Tuning a nanobody against a Rhizobiaceae thermonuclease family protein

The starting design is a 113-residue nanobody that meets its target, a thermonuclease family protein from Rhizobiaceae, through all three CDR loops and part of its framework. Nothing here is measured in a lab: structures and outcomes alike are computer predictions.

Target sequence: MPVPSVDRQATTAAIDRDAVRPPAPIPAAVQITMCGSGARINCVVDGDTIWLGGQNIRIADIDTPEIFSPQCAAERERGERAARRLQQLVNAGPIELRRGLRDEDRYGRKLRTLHRGGRSLGDILVAEGLARKWDGARRGWCA

Starting nanobody: QVQLVESGGGLVQPGRSLRLSCAASGYTISRDLVAWYRQAPGKQRELVASIFSVDNTYYADSVKGRFTISRDNGKNTVYLQMNSLKPEDTAVYYCNVDKLQYWGQGTQVTVSS

Modelled complex:
């Protein structure tokens, strides 16, 4: 028996696809990892920055605690939780990228929000206390 | 509903060229990230190239200078032009839009001397 490797997509199972397509195994979904020291292809940098398809994406609707330059240990710990949670959310299924008014920030990162089934993944992180809505002002994470 | 059809693979000799297509329906590719991946037998799937809707591109080091990703918004299609093919390029090639996690059947590229 083949190992169940489920490519769960919101668009899978549509009956209007070519009904005569050859039977083929569904390949395993691409998993996003935590970024390491190598080339960044599909990985999470922190709770509001990822790489997809070799492209650097800033999640434009939120701000998360810093991991690499935190002002306190609590900020780093919450930032690490936000990053791992973002990894879990992205790996849970298909994601739509949405562009706002501006395509890139001043650093050349693509400004996108991430959605699944009409829900912002950033909003999920905010609801869980791991991010704040971006309102134009940076706010601290340390008491 | 998004449907993606990959095509353009085949058997070719080293040094030859192929052009792969990823045609989309029910979805406008010009707004999204499109990526080509490949998987050879016994190897992990690897990113080959990607393109955003505003023509930012990425290429894996192993194909840079030989492969070109491009978009034709009038045909809602993304292409992978593969020049100077090597036996190491032999794989099934898949396209992906955003992170939809849809991997159709792919298109086989075989480069054999």
């Amino acid at each position: 028996m083949p190992v169940p490797s489920v490519d769960r997509q919101a668009t899978t199972a549509a009956i209007d696809r070519d009904a005569v397509r050859p039977p083929a195994p569904i390949p395993a979904a691409v998993q996003i990892t935590m970024c390491g020291s190598g080339a960044r292809i599909n990985c999470v940098v922190d709770g509001d920055t990822i790489w997809l398809g070799g492209q650097n994406i800033r999640i434009a609707d939120i701000d998360t605690p810093e991991i690499f330059s935190p002002q306190c240990a609590a900020e780093r710990e919450r930032g690490e939780r936000a990053a791992r949670r973002l990894q879990q959310l992205v790996n849970a299924g298909p994601i739509e990228l949405r562009r706002g008014l501006r395509d890139e920030d001043r650093y050349g990162r693509k400004l996108r929000t991430l959605h699944r089934g009409g829900r912002s993944l950033g909003d999920i992180l905010v609801a869980e206390g791991l991010a704040r809505k971006w309102d134009g002002a940076r706010r601290g994470w340390c008491a | 509903q998004v449907q993606l059809v990959e095509s353009g693979g085949g058997l070719v000799q080293p040094g030859r060229s192929l052009r792969l297509s990823c045609a989309a329906s029910g979805y406008t590719i010009s707004r999204d990230l499109v990526a080509w991946y490949r998987q050879a037998p016994g190897k992990q799937r690897e990113l080959v190239a990607s393109i955003f809707s505003v023509d930012n591109t990425y290429y894996a080091d192993s194909v840079k200078g030989r492969f070109t990703i491009s978009r034709d918004n009038g045909k809602n299609t993304v292409y992978l032009q593969m020049n100077s093919l090597k036996p190491e390029d032999t794989a099934v090639y898949y396209c992906n839009v955003d992170k939809l996690q849809y991997w159709g059947q792919g298109t086989q590229v075989t480069v054999s001397s």

Residues are numbered sequentially along each chain, not by an antibody scheme. The nanobody's CDR2 lies against the target's G53 to I57, with F52 also reaching the target's L97, K110 and R112. In CDR1, L33 rests on the target's L52, while CDR3 meets the target's V90, I95 and L97. Framework residues Y37, R45 and W103 cover the target loop from P27 to V30.

Each mutant adds one swap to the best design so far and is compared with it. Swaps always refer to the nanobody.

1. What does V54S do in CDR2? It is predicted to diminish binding sharply. V54 has no lasting contact with the target, yet with serine there the complex cannot be modelled with confidence. The contacts offer no explanation, and valine stays.

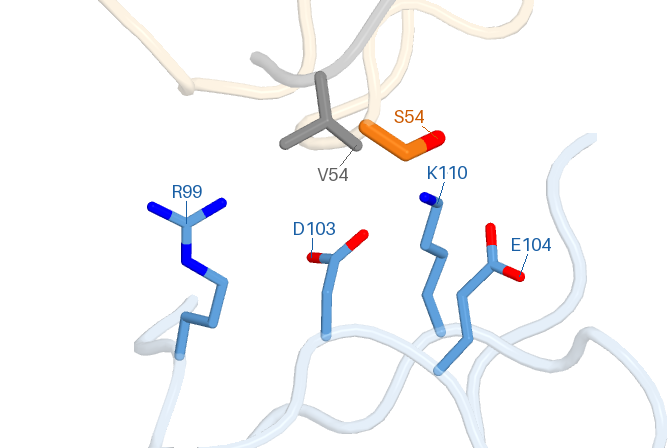
V54S overlaid on the earlier pose near target R99, D103, E104 and K110, with the old side chain gray, the new one orange and the target's residues blue. Dashes in these pictures mark polar contacts in a single prediction; some don't hold up in repeat predictions, and the text doesn't count them.

2. How does D98W fare in CDR3? It is a better predicted binder and becomes the best design so far. The aspartate touches only the target's L97, hydrogen bonding to its backbone. In a shifted pose, tryptophan lies against the target's I32, N42, L52, V90 and I95, with a hydrogen bond to N42. This mostly hydrophobic patch probably suits a broad aromatic ring better than a small charged group.

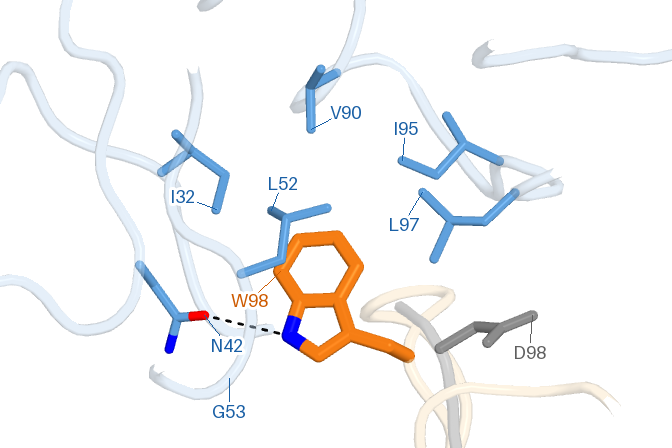
D98W among target I32, N42, L52, V90, I95 and L97.

3. What about L33S, in CDR1? The mutant underperforms badly in silico and is set aside. L33 sits against the target's L52 and Q55, whereas the serine version finds no reliable pose. A short polar side chain likely cannot replace that leucine-to-leucine packing.

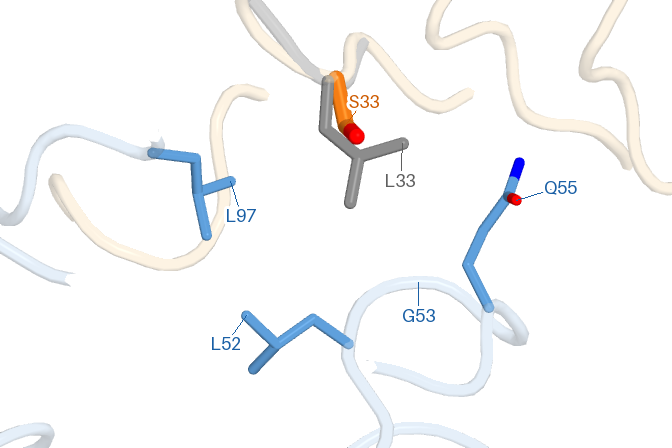
L33S overlaid on the earlier pose, with target L52, G53, Q55 and L97.

4. Does N56S, in CDR2, make a difference? It is predicted to boost binding, so it is carried forward. Serine keeps both the backbone hydrogen bond to the target's Q55 and the hydrogen bond to its K110, giving up only the packing against that lysine. The pose shifts, and the nanobody's K99 trades the target's P94 for E96. The gain may come from this resettling, since serine adds no contact of its own.

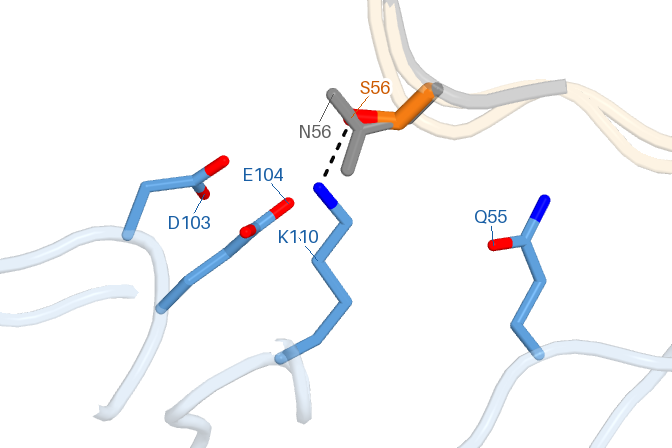
N56S beside target Q55, D103, E104 and K110.

5. What happens with L100P in CDR3? This mutant outperforms in silico and takes over as the best design so far. Leucine only grazes the target's P94, but proline rests against it and may also stiffen the loop. As the pose adjusts, the nanobody's L33, F52 and Y58 gain the target's G53, L52 and Q55 respectively, while F52 and S56 let go of its K110.

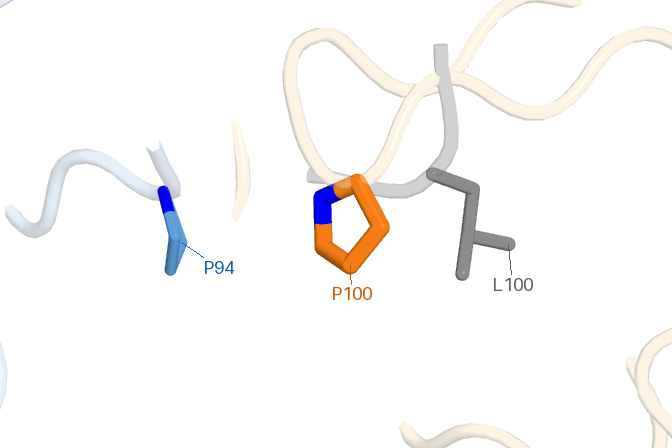
L100P at target P94, with the old nanobody overlaid on the new pose.

6. How does F52H, one ring for another in CDR2, turn out? It is a much poorer predicted binder. Phenylalanine contacts the target's L52, Q55 and L97. Histidine keeps the last two, hydrogen bonds to Q55 and reaches R112, but loses L52. The new polar contacts apparently cannot make up for a less hydrophobic ring between two leucines.

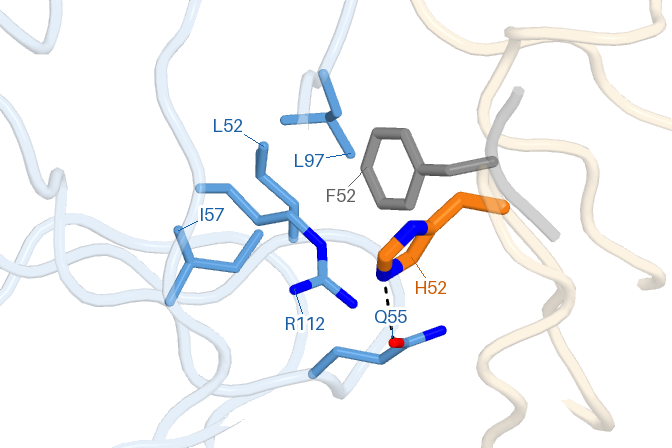
F52H with target L52, Q55, I57, L97 and R112.

7. And D32P, in CDR1? Predicted binding drops steeply. The aspartate just brushes the target's P94, and proline makes no lasting contact. The nanobody's L33, F52 and K99 also lose the target's G53, L52 and G93 respectively. Proline's constrained backbone may disturb the loop that positions L33.

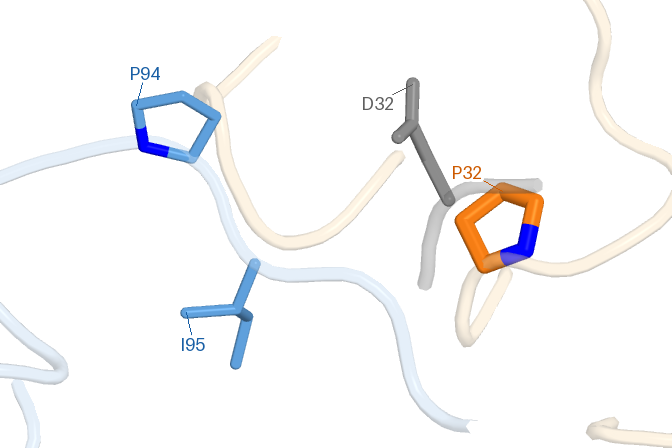
D32P near target P94 and I95.

8. What comes of S50R in CDR2? The swap is predicted to diminish binding greatly. S50 nestles against the target's G53 and hydrogen bonds to both its backbone and Q55. With arginine, no trustworthy pose emerges, plausibly because such a close approach leaves no room for a long side chain.

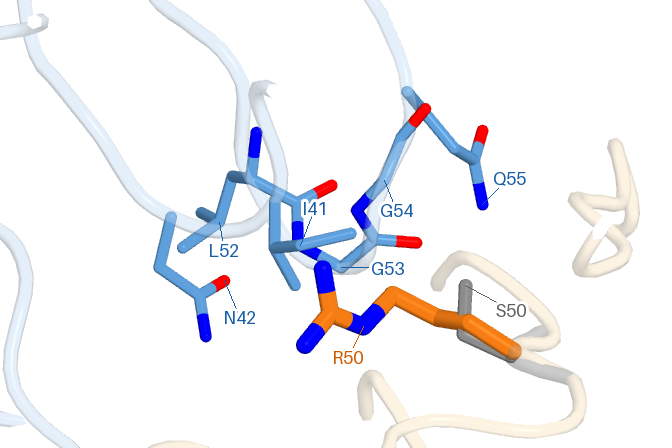
S50R overlaid on the earlier pose, with target I41, N42, G53 and Q55.

9. How does T57D, further along CDR2, compare? It underperforms by a wide margin in silico. Threonine skims the target's Q55 and K110, and aspartate skims only Q55, forming no salt bridge to the lysine. The pose moves: the nanobody's F52 and S56 regain the target's K110, but L33, F52 and W98 lose its G53, L52 and Q31 respectively. The damage seems to be indirect.

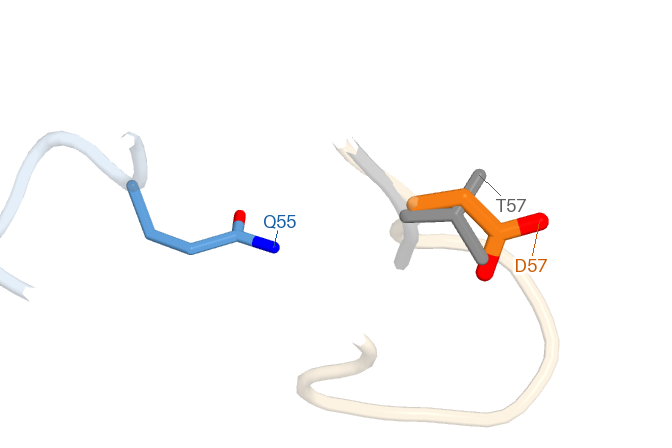
T57D near target Q55, with the old nanobody overlaid on the new pose.

10. What does V54W bring to CDR2? It makes a poorer predicted binder. Where valine has no steady partner, tryptophan lies against the target's R98, R99 and R112. Aromatic rings often pair well with arginine, but here the pose shifts and the nanobody's W98 and K99 lose the target's V90 and G93. Those losses may outweigh the added surface.

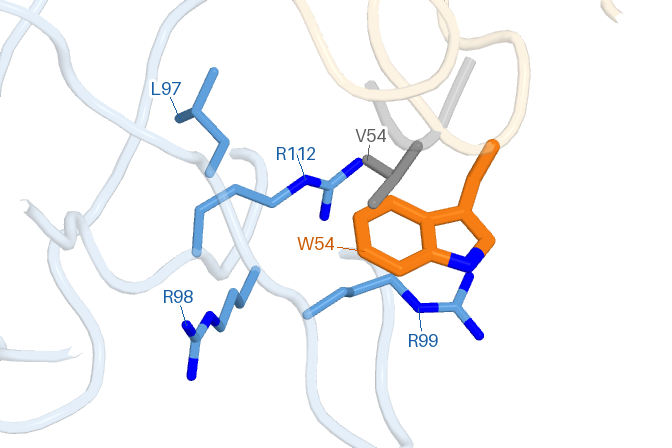
V54W with target L97, R98, R99 and R112.

11. What is the effect of F52A? It is predicted to diminish binding severely. Alanine touches the target's Q55 and K110 but neither of the leucines that phenylalanine covers. New hydrogen bonds form in the shifted pose, yet the nanobody's L33 and S50 both stop packing against the target's G53. A methyl group seems too small to seat CDR2 as the ring does.

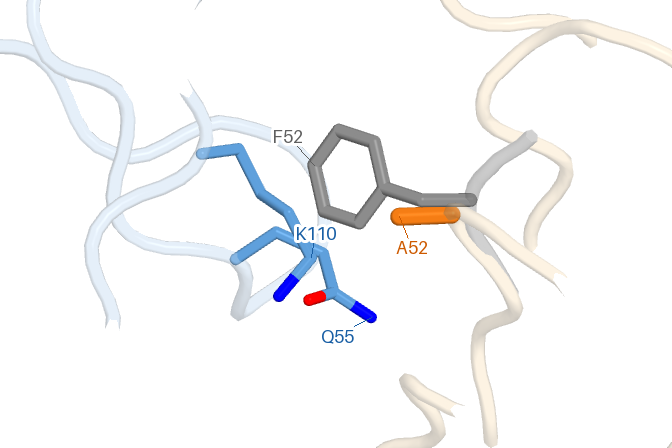
F52A with target Q55 and K110, the old nanobody overlaid on the new pose.

12. And F52G, which removes the side chain? This is a far poorer predicted binder. Of phenylalanine's contacts, only a faint touch on the target's Q55 survives, and the nanobody's L33, Y58 and W98 each lose a contact as the pose moves. Together with histidine and alanine, this suggests the site needs both bulk and hydrophobicity.

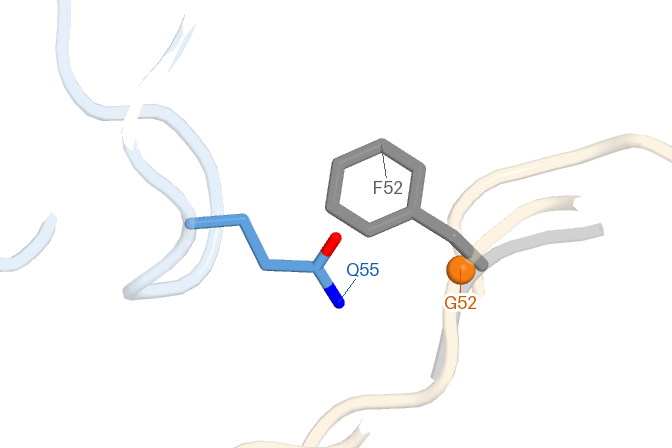
F52G near target Q55, with the old nanobody overlaid on the new pose.

13. Where does T57Q land? It underperforms in silico, though less severely than T57D. Glutamine keeps threonine's glancing contact with the target's Q55 and drops the one with K110, which explains little. Both replacements lack threonine's beta branch, which might help hold this stretch of CDR2 in shape.

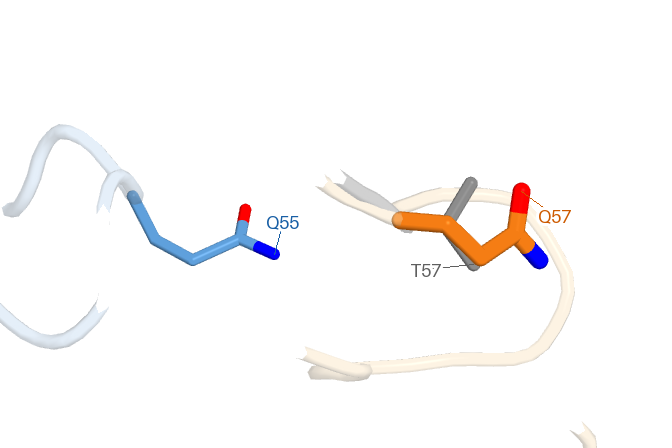
T57Q near target Q55, with the old nanobody overlaid on the new pose.

14. How does S56Q go? The mutant is a much poorer predicted binder. Glutamine retains the backbone hydrogen bond to the target's Q55 and adds packing against its K110. However, the pose shifts, and the nanobody's L33, F52 and W98 come away from the target's G53, L52 and V90 respectively. One peripheral contact appears a poor trade for three central ones.

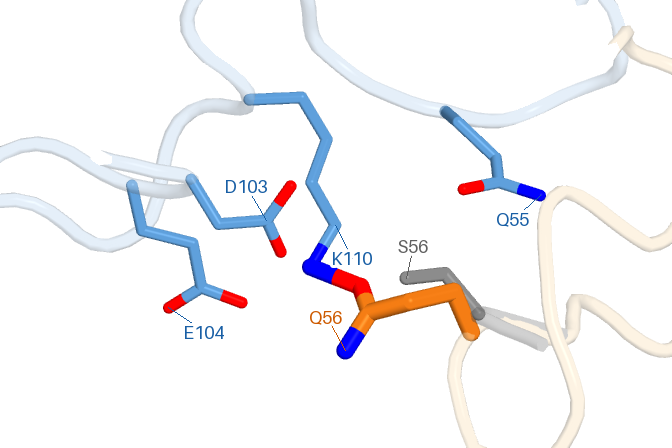
S56Q with target Q55, D103, E104 and K110, the old nanobody overlaid on the new pose.

15. What does V54S do now that D98W, N56S and L100P are in place? It is predicted to boost binding, and this mutant becomes the best design so far. Unlike valine, serine settles against the target's L97, and its backbone hydrogen bonds to the target's R99. The same swap fares very poorly in the starting design, so its value seems to depend on the earlier swaps, though which of them matters is unclear.

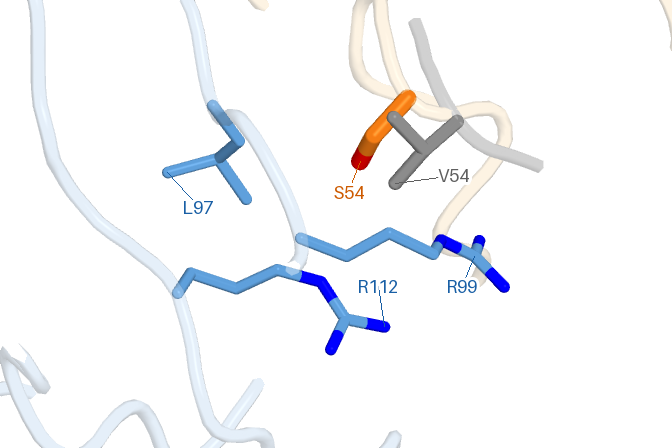
V54S with target L97, R99 and R112.

16. What if W98D restores the original CDR3 aspartate? The design underperforms drastically in silico. W98 now spans the target's V30, Q31, I32, N42, L52 and V90, with a hydrogen bond to the V90 backbone. Aspartate leaves no dependable pose, although the starting design has one with it, suggesting that the interface has come to rely on the ring.

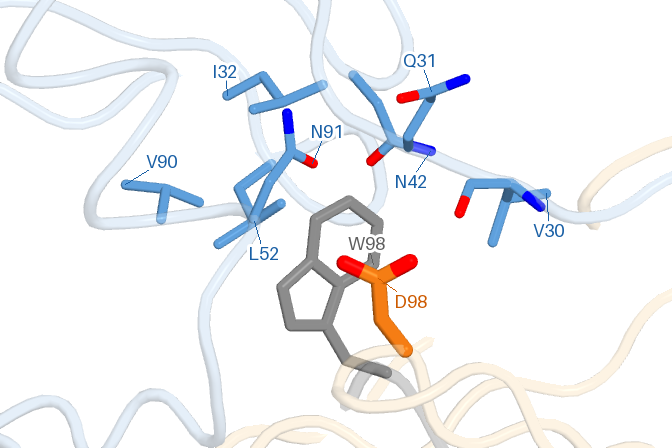
W98D overlaid on the earlier pose, with target V30, Q31, I32, N42, L52 and V90.

17. How does S56W perform? Predicted binding is about the same, and serine is retained. Tryptophan exchanges hydrogen bonds to the target's Q55 and R112 for packing along its K110 and R112, while gains and losses elsewhere seem to cancel. Size alone therefore cannot account for the poor result with glutamine.

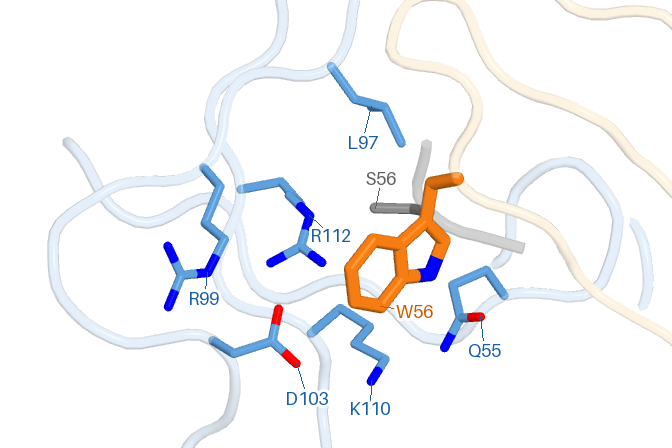
S56W with target Q55, L97, K110 and R112.

18. What does S53Y do in CDR2? It is predicted to diminish binding heavily. Serine lightly touches the target's E96 and L97, while tyrosine leans on its R99. The pose shifts, and the nanobody's F52 leaves the target's L52 and L97 for K110 and R112. The bulky neighbor probably pulls F52 off its hydrophobic seat.

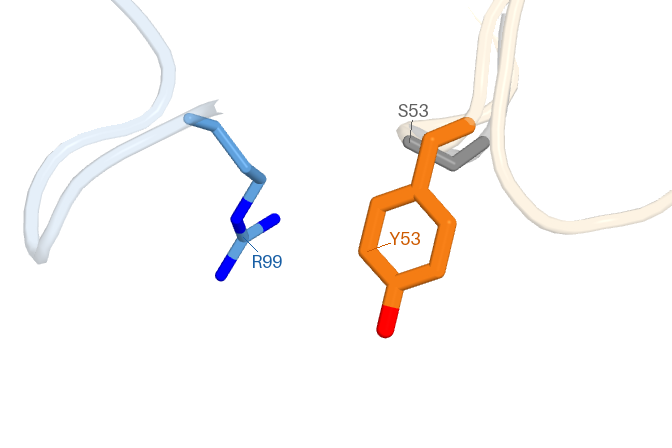
S53Y at target R99, with the old nanobody overlaid on the new pose.

The best design overall is mutant 15, which carries V54S, N56S, D98W and L100P. It is a far better predicted binder than the start, with a confidently modelled interface.

Final nanobody: QVQLVESGGGLVQPGRSLRLSCAASGYTISRDLVAWYRQAPGKQRELVASIFSSDSTYYADSVKGRFTISRDNGKNTVYLQMNSLKPEDTAVYYCNVWKPQYWGQGTQVTVSS

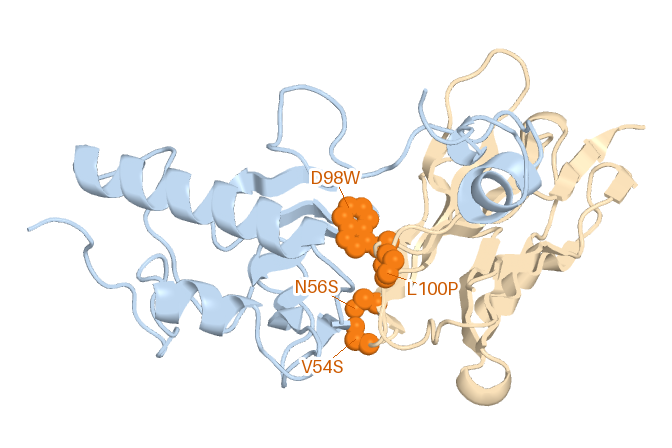
The final complex, with the target pale blue, the nanobody pale orange and side chains that differ from the start as orange spheres.

So what does this target want? The predictions favor two aromatic anchors on the nanobody: W98 over the target's V30, I32, L52 and V90, and F52 across its L52, I57, I95 and L97. Hydrophobic L33 adds cover on the target's L52, and small, polar S50 hydrogen bonds to its G53 and Q55. The framework supports these by contacting the target's P27, V30 and I41.

Around that core, the predictions favor the nanobody's D32, S53 and T57 as they are, proline at 100, and serine or tryptophan at 56. Serine at 54 is favored only with the other swaps present. They argue against shrinking either anchor or L33, or making them more polar, and against bulk at 50, 53 or 54, glutamine at 56 and proline at 32. Above all, they disfavor reaching for the target's nearby lysine and arginines when that costs the hydrophobic packing at the center.